The target is an MPN domain-containing protein from Chloroflexota, or possibly one domain of it. Its site consists mainly of a helix and nearby loops, where hydrophobic side chains lie among charged ones.

Target sequence: MSAKTVYLPRTIAEQMIAHAREGKPEEICGLVAGDASGRPVALFRVPNIATNKIITYHMDPHAQLQAFREMESRGWQLHGIYHSHPATQAYPSETDRGLAFDPFDNQPLYPDTIYYIISLADETRPVIRGFLLPDPDTIEEVHIEIEDE

The starting design is a helical minibinder of 93 residues: MSAFEQAFEFIVILHEYKPGEDVTKELEEVLKNASLEGQLQILSVLRSAVNNMLFELEMAGDDSPVVKEMKAILKKLDKLAKEKEEEYKKHNQ

Predicted complex (target, then binder):
């Protein structure tokens, strides 16, 4: 019954929301680095290069490469992937779930990664939800506890 | 260097791909120094990336030779991934 809990620094949550607001009405995306203990420590904005940025995202591989290099140099690891829903709820769409898996064998591309979704459907009340996607048929919501610094 | 880092080095090459280029050497270099498990991860990420590139090209209505050449690259990646999957199963029997 108990859900996984992630302690998300308020500054990182604020950076996600700021990025989402700046990109509206397009979806934005990026990566979240974790330290050796798995705690979120940094956000990497990644340009969305999808043909239709209103309905989906496609992370720019040049920026992804630079983010992975920075994580390696810092002793960090991939903690999460985030993207925004400018007009819809913070819940993975069928398209979002498809992006998480190898289309040929349905194995996770990013095992154990938390997918953060920021909704601006009500811009006065941004919503951040987090999910684990262990297989194509399973969505496990993560409880997010915002940490003050 | 992580498998993600190695895979994305090759993906960046593909995003700058020009018609008629032969990227076989670059793929071989990325895979050569990885463990069998690393090769599986790299090939999985590469198949997904090329599949997404094709989707975006087709949505944009691109009919250039790049589309055909990327389909050929995807087919080679899929074949190689299946061969490495069989090799992995033998090592972990």
């Amino acid at each position: 019954m108990s859900a996984k809990t992630v302690y998300l620094p308020r500054t990182i949550a604020e950076q996600m929301i700021a990025h989402a607001r700046e990109g509206k009405p397009e979806e934005i995306c990026g990566l979240v680095a974790g330290d050796a203990s798995g705690r979120p420590v940094a956000l990497f904005r990644v340009p969305n290069i999808a043909t239709n940025k209103i309905i989906t995202y496609h992370m720019d591989p040049h920026a992804q490469l630079q983010a992975f290099r920075e994580m390696e140099s810092r002793g960090w690891q991939l903690h999460g992937i985030y993207h925004s829903h400018p007009a819809t709820q913070a819940y993975p769409s069928e398209t979002d779930r498809g992006l998480a898996f190898d289309p040929f064998d349905n194995q996770p591309l990013y095992p154990d990664t938390i997918y953060y979704i920021i909704s601006l459907a009500d811009e006065t009340r941004p919503v951040i939800r987090g999910f684990l996607l262990p297989d194509p048929d399973t969505i496990e919501e993560v409880h997010i506890e915002i940490e003050d610094e | 260097m992580s498998a993600f880092e190695q895979a994305f080095e090759f993906i960046v090459i593909l995003h700058e791909y020009k018609p008629g280029e032969d990227v076989t050497k670059e793929l071989e270099e990325v895979l050569k120094n990885a463990s069998l498990e690393g090769q599986l991860q790299i090939l999985s990420v590469l198949r997904s990336a090329v599949n997404n590139m094709l989707f975006e090209l087709e949505m944009a209505g691109d009919d250039s030779p790049v589309v055909k050449e990327m389909k050929a690259i995807l087919k080679k990646l899929d074949k190689l991934a299946k061969e490495k999957e069989e090799e992995y199963k033998k090592h972990n029997q």

The binder's first helix lies along the target helix that carries Pro61, His62, Leu65, Phe68 and Arg69. Its third helix reaches the target loops around Thr51 and from Asp102 to Tyr110, and its fourth meets target Phe104. Every structure and outcome here is computed, so each verdict reflects a modelled interface and not a laboratory measurement. Edits always name binder residues, and each variant is built on, and compared with, the best design so far.

What happens with V12Y, R47Y and D78M? In the starting binder, Val12 rests against target Pro61, His62 and Leu65, Arg47 forms salt bridges with target Asp102 and Asp105, and both Arg47 and Asp78 touch target Phe104.

Prediction: The variant ranks far worse. The binder sits differently, with Tyr12 against target His62, Tyr47 against target Leu109 and Met78 against target Asp102. Added bulk at 12 and lost charge at 47 are both plausible causes.

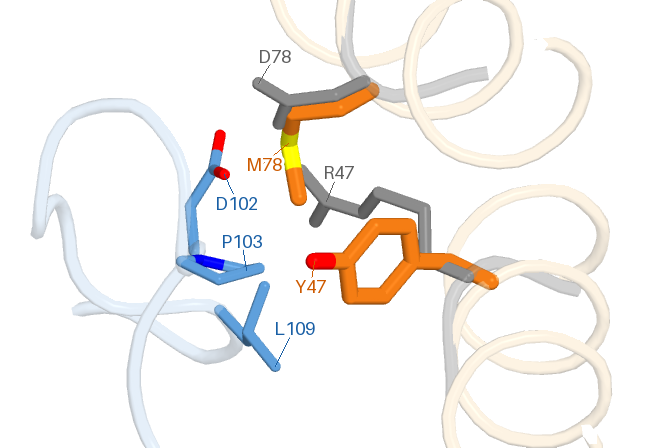
R47Y and D78M near target Asp102, Pro103 and Leu109, with the old binder laid onto the new pose; old side chains are gray, new ones orange and target residues blue. In every panel, a dashed line is a polar contact in that particular model; the text follows the consensus of the predictions, so the two can differ.

How about F4P with E56Q? Binder Phe4, early in the first helix, touches target Phe68, Leu78 and Tyr110. Binder Glu56, in the third, touches target Ala50 and hydrogen-bonds to Thr51.

Prediction: This pair ranks better, and both edits are carried forward. Pro4 still meets target Phe68 and Tyr110, while Gln56 adds a hydrogen bond from its backbone to target Thr51 and, along with binder Asn52, reaches target His58. A neutral amide may suit that loop, and proline is often tolerated near a helix's start, but neither edit is tested alone.

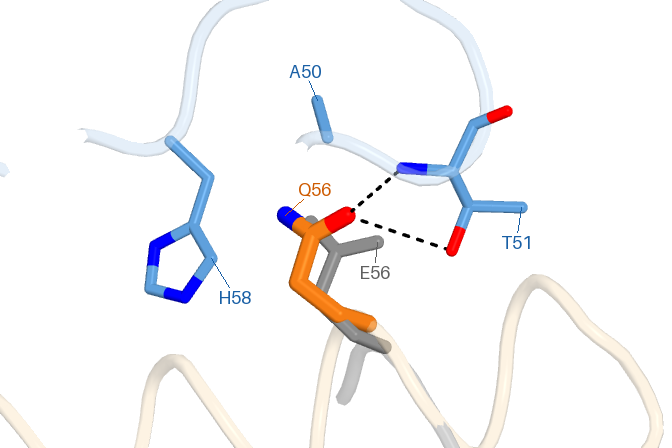
E56Q beside target Ala50, Thr51 and His58.

What do E9K and R47K do together? Binder Glu9 leans on target Leu65 and pairs with Arg69, while binder Arg47 bridges target Asp102 and Asp105.

Prediction: The calculation strongly disfavors them. In a different pose, Lys9 has no lasting contact and Lys47 bridges only to target Asp102. Reversing the charge that faces target Arg69 is a likely cost.

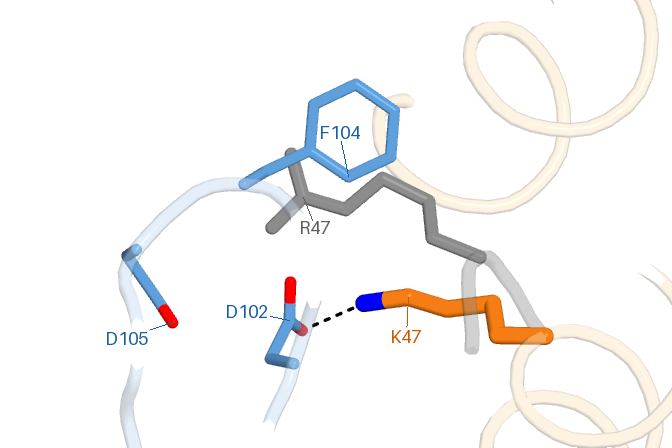
R47K with target Asp102, Phe104 and Asp105.

And if R47K comes with V23T? Binder Val23 sits in a loop with no stable target contact, and binder Arg47 holds the target's aspartates and Phe104.

Prediction: The variant comes out far behind in the prediction. The binder cannot be placed reliably, so there are no new contacts to tell us which edit matters.

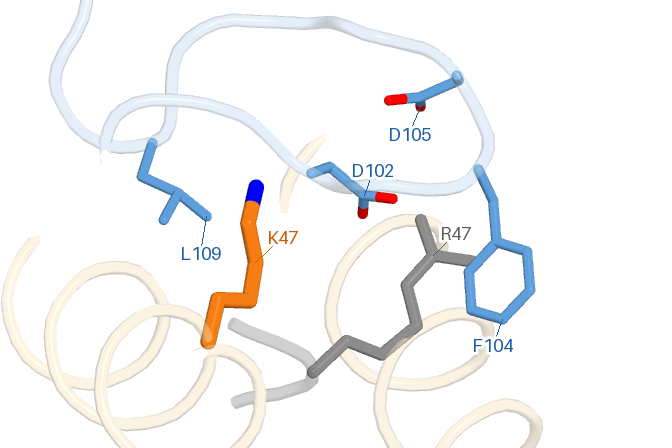
R47K with target Asp102, Phe104, Asp105 and Leu109.

What should we expect from M1H, E16S and V45T? Binder Met1 grazes target Glu72, binder Glu16 hydrogen-bonds to target His62, and binder Val45 brushes target Leu109 and Tyr110.

Prediction: These edits are predicted to diminish binding greatly, and no trustworthy pose emerges. Serine may be too short to reach target His62, and threonine may be too polar beside Leu109, though both ideas are conjecture.

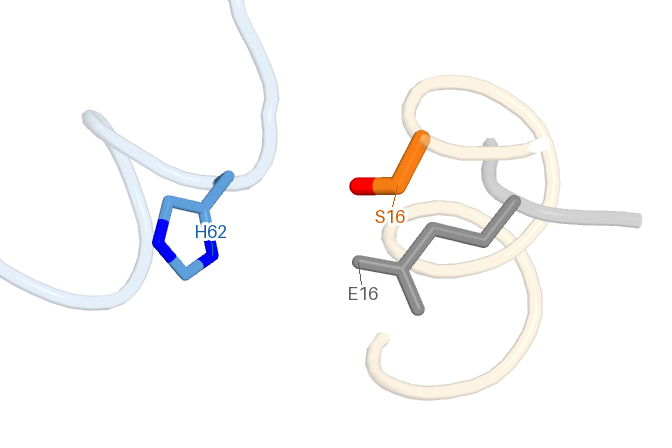
E16S beside target His62.

Where do V12F and Q56E lead? Binder Val12 nestles among target Pro61, His62 and Leu65, and binder Gln56 hydrogen-bonds to target Thr51 while touching Ala50 and His58.

Prediction: The design ranks far worse, with its placement uncertain. A phenyl ring may crowd the space that valine fills, and the return to glutamate may give up the closer fit to the target loop.

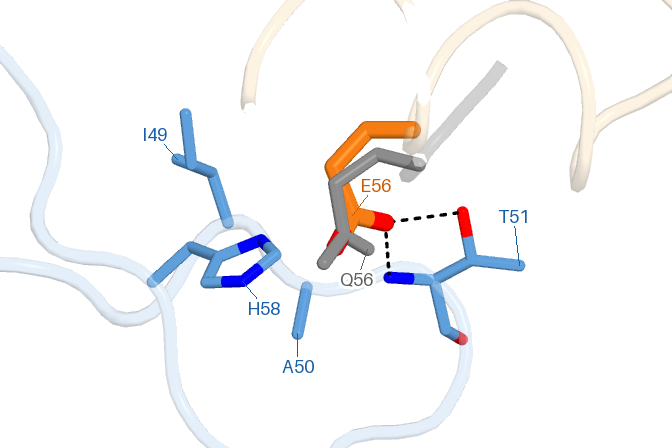
Q56E with target Ile49, Ala50, Thr51 and His58.

What about V12K with A60L? Lysine replaces that same valine against the target helix, and leucine replaces a third-helix alanine that only skims target Thr51.

Prediction: This combination is heavily disfavored by the calculation. The binder adopts another pose, in which neither new side chain keeps hold of the target. Position 12 seems to prefer a compact nonpolar residue, although it has changed only alongside other edits.

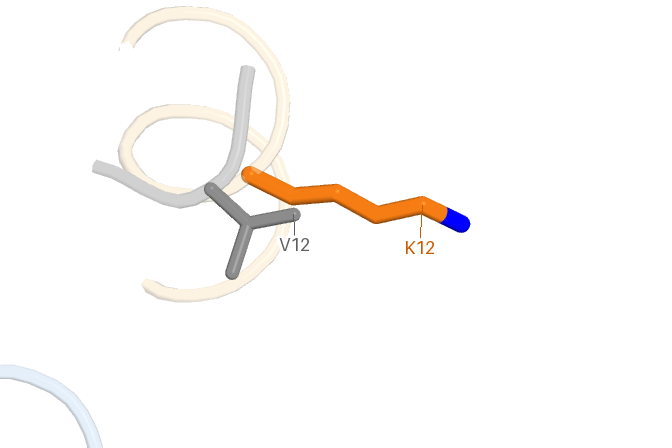
V12K, with the old binder laid onto the new pose and no target residue near enough to draw.

How does the design respond to P4F, R47K and S48E? Binder Pro4 touches target Phe68 and Tyr110, binder Arg47 pairs with the target's aspartates, and binder Ser48 lies against target Leu109.

Prediction: It comes out far behind. The pose shifts: Phe4 meets target Leu65, Phe68 and Arg69, Lys47 meets target Asp102 and Leu109, and Glu48 hydrogen-bonds to target Gln64 and Tyr110. Binder Phe8 loses target Pro61, so the new bonds may come at the expense of the first helix's fit.

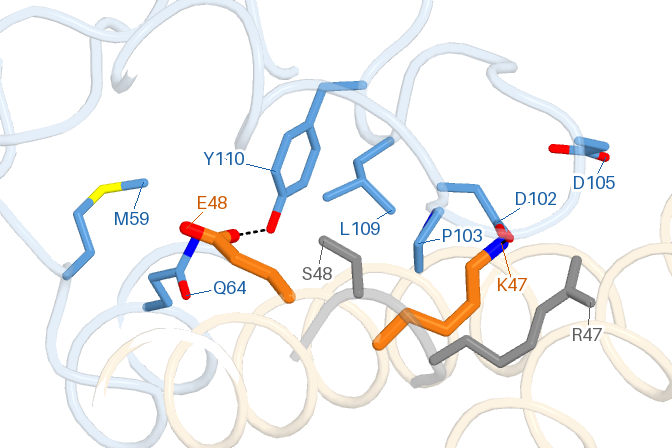
S48E and R47K among target residues including Gln64, Asp102, Leu109 and Tyr110.

What follows from F8M, S44A and R47K? Binder Phe8 spreads across target Pro61, Gln64, Leu65 and Phe68. Binder Ser44 hydrogen-bonds to target Asp102, which binder Arg47 also engages.

Prediction: Binding is predicted to diminish sharply, and the model settles on no dependable arrangement. Losing the broad aromatic face or the serine hydroxyl could each contribute.

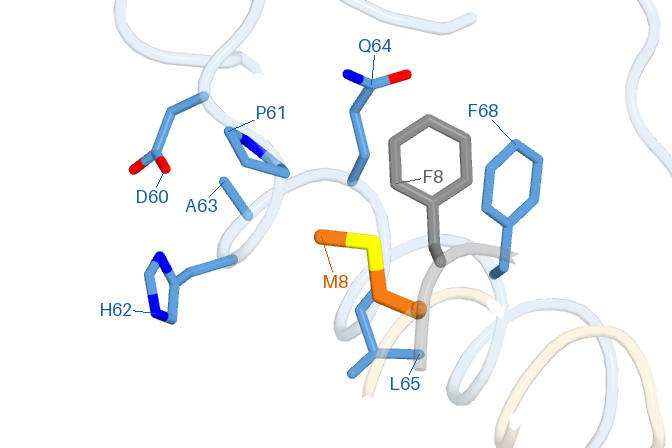
F8M, with the variant laid onto the earlier design's pose, near target residues including Pro61, Gln64, Leu65 and Phe68.

How do E9K, S44V and A60E fare? Binder Glu9 pairs with target Arg69, binder Ser44 bonds to target Asp102, and binder Ala60 is just within reach of target Thr51.

Prediction: Together they rank far worse, leaving the pose unresolved. Lysine would face a like charge, and valine has no hydroxyl to offer the aspartate, so polar links to both the target's helix and its loop are probably lost.

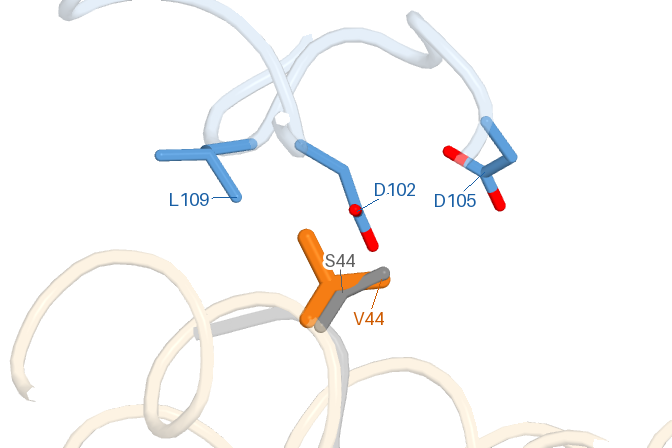
S44V, with the variant laid onto the earlier design's pose, near target Asp102, Asp105 and Leu109.

What is the effect of E16D, R47K and V67T? Binder Glu16 bonds to target His62, and binder Arg47 engages target Asp102, Phe104 and Asp105. Binder Val67, in the fourth helix, has no regular partner on the target.

Prediction: The calculation favors this variant, and all three edits join the best design so far. Asp16 keeps the bond to target His62. Lys47 gives up target Asp105 but holds Asp102 and lies along Pro103 and Phe104. Binder Met1 settles onto target Phe68, Arg69 and Glu72 as binder Pro4 leaves Phe68. The gain may reflect this repacking, with no single edit earning the credit. Lysine at 47 is evidently acceptable here, which casts suspicion on its earlier companions.

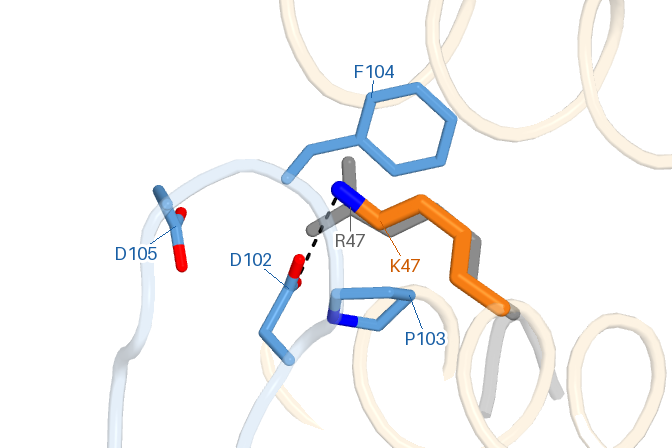
R47K with target Asp102, Pro103, Phe104 and Asp105.

What of L40I, P65Q and M70L? Binder Leu40 is in the third helix, Pro65 and Met70 are in the fourth, and none consistently touches the target.

Prediction: The variant ranks worse. The new residues also stay off the target, yet binder Met1 loses its packing and binder Pro4 returns to target Phe68. Contacts at the edited positions do not explain this; altered packing within the binder might.

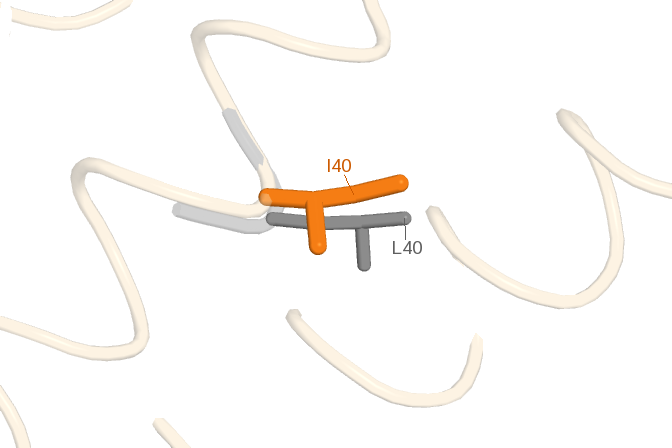
L40I, with no target residue near enough to draw.

Which way do V45I and D78I move the design? Binder Val45 rests on target Leu109, and binder Asp78 on target Phe104.

Prediction: It comes out behind in the prediction. Ile45 meets target Tyr110 instead, Ile78 stays with target Phe104, and binder Met1 slips off target Phe68 and Arg69. The added bulk may nudge the helices enough to outweigh any benefit of a more hydrophobic surface.

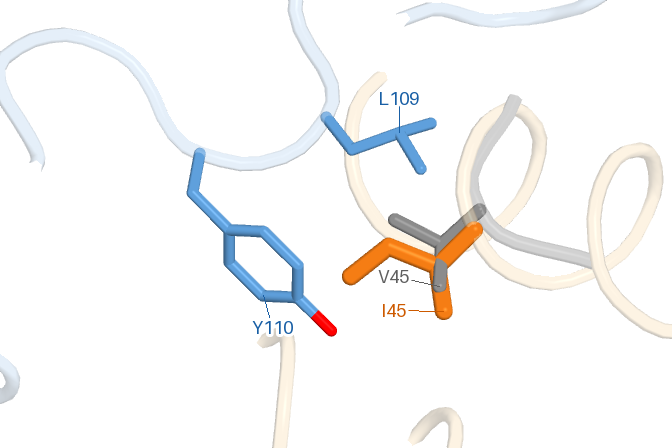
V45I beside target Leu109 and Tyr110.

What if E9K is paired with A49G? Binder Glu9 contacts target Leu65 and Arg69, while binder Ala49, in the third helix, makes no persistent contact.

Prediction: The pair is strongly disfavored by the calculation. Lys9 sits close to target Arg69, Gly49 stays off the target, and binder Met1 loses its packing. Binder Glu5 now bridges to that arginine, apparently without making up for the repulsion. Glycine may also loosen the helix.

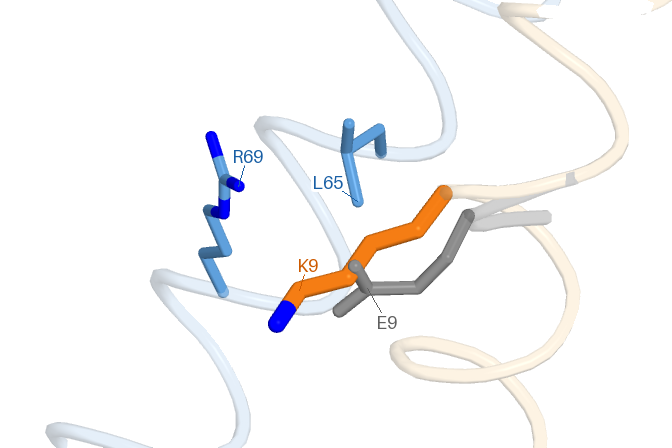
E9K with target Leu65 and Arg69.

What comes of M1K, S44V and D78G? Binder Met1 lies across target Phe68, Arg69 and Glu72, binder Ser44 bonds to target Asp102, and binder Asp78 touches target Phe104.

Prediction: This set ranks far worse. In a changed pose, Lys1 finds no steady partner, Val44 meets target Tyr110, and Gly78 only grazes target Asp102. The lost methionine packing, the missing hydroxyl and a glycine within a helix could all play a part.

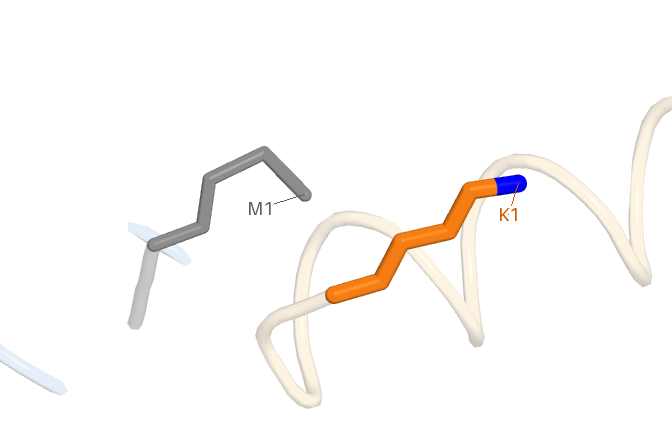
M1K, with the old binder laid onto the new pose and no target residue close enough to show.

How does E9K behave alongside Q41H? Binder Glu9 has its salt bridge to target Arg69, and binder Gln41, in the third helix, has no sustained contact.

Prediction: The edits are predicted to diminish binding substantially. Lys9 still touches target Leu65 but brings its positive charge near Arg69, His41 just brushes target Leu109, and binder Met1 comes away. Every variant containing E9K falls far behind, which points to the charge reversal even though it is never isolated.

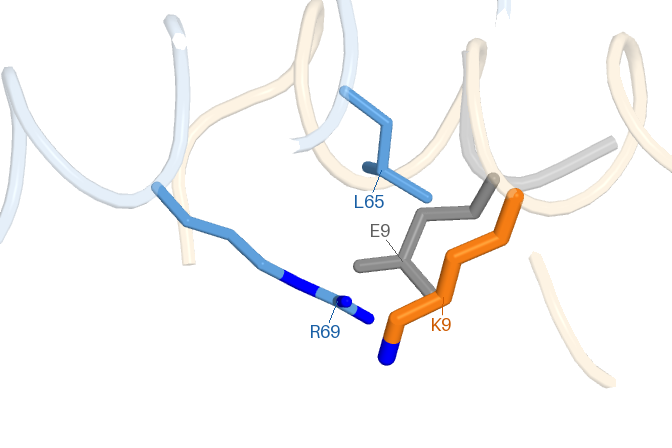
E9K beside target Leu65 and Arg69.

The best design overall carries F4P, E16D, R47K, E56Q and V67T. It ranks far better than the start, and its interface is modelled with confidence.

Final sequence: MSAPEQAFEFIVILHDYKPGEDVTKELEEVLKNASLEGQLQILSVLKSAVNNMLFQLEMAGDDSPVTKEMKAILKKLDKLAKEKEEEYKKHNQ

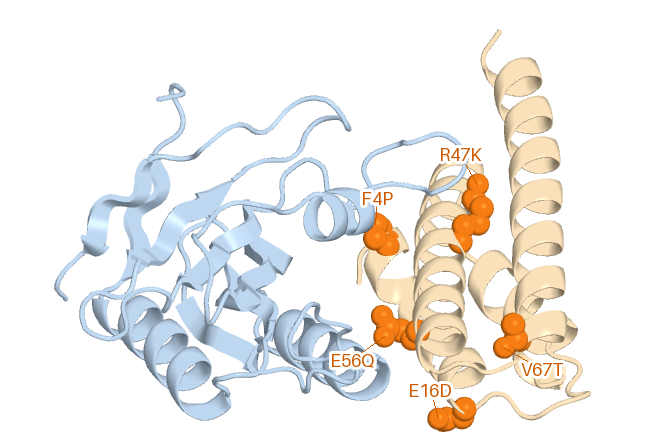
The whole final complex, with the target pale blue, the binder pale orange and side chains that differ from the start as orange spheres.

So what does this target want from a binder? Along the target helix, the predictions favor an aromatic ring at binder position 8 and a compact hydrophobic residue at 12, covering target Pro61 and Leu65. Beside them they favor acids, Glu9 for target Arg69 and Asp16 for target His62. At the binder's tip, Met1 covers target Phe68 and Pro4 meets target Tyr110.

At the loops, the favored design offers target Asp102 a small hydroxyl at 44 and a positive charge at 47. Its Val45 and Ser48 fit against target Leu109, its Leu74 and Asp78 against target Phe104, and its neutral amide at 56 bonds to target Thr51.

The predictions argue against lysine at 9, large or charged residues at 12, loss of the hydroxyl at 44, glutamate at 48 and glycine within the helices, and even edits away from the interface can carry a cost. Since the edits always come in groups, each of these preferences remains an inference.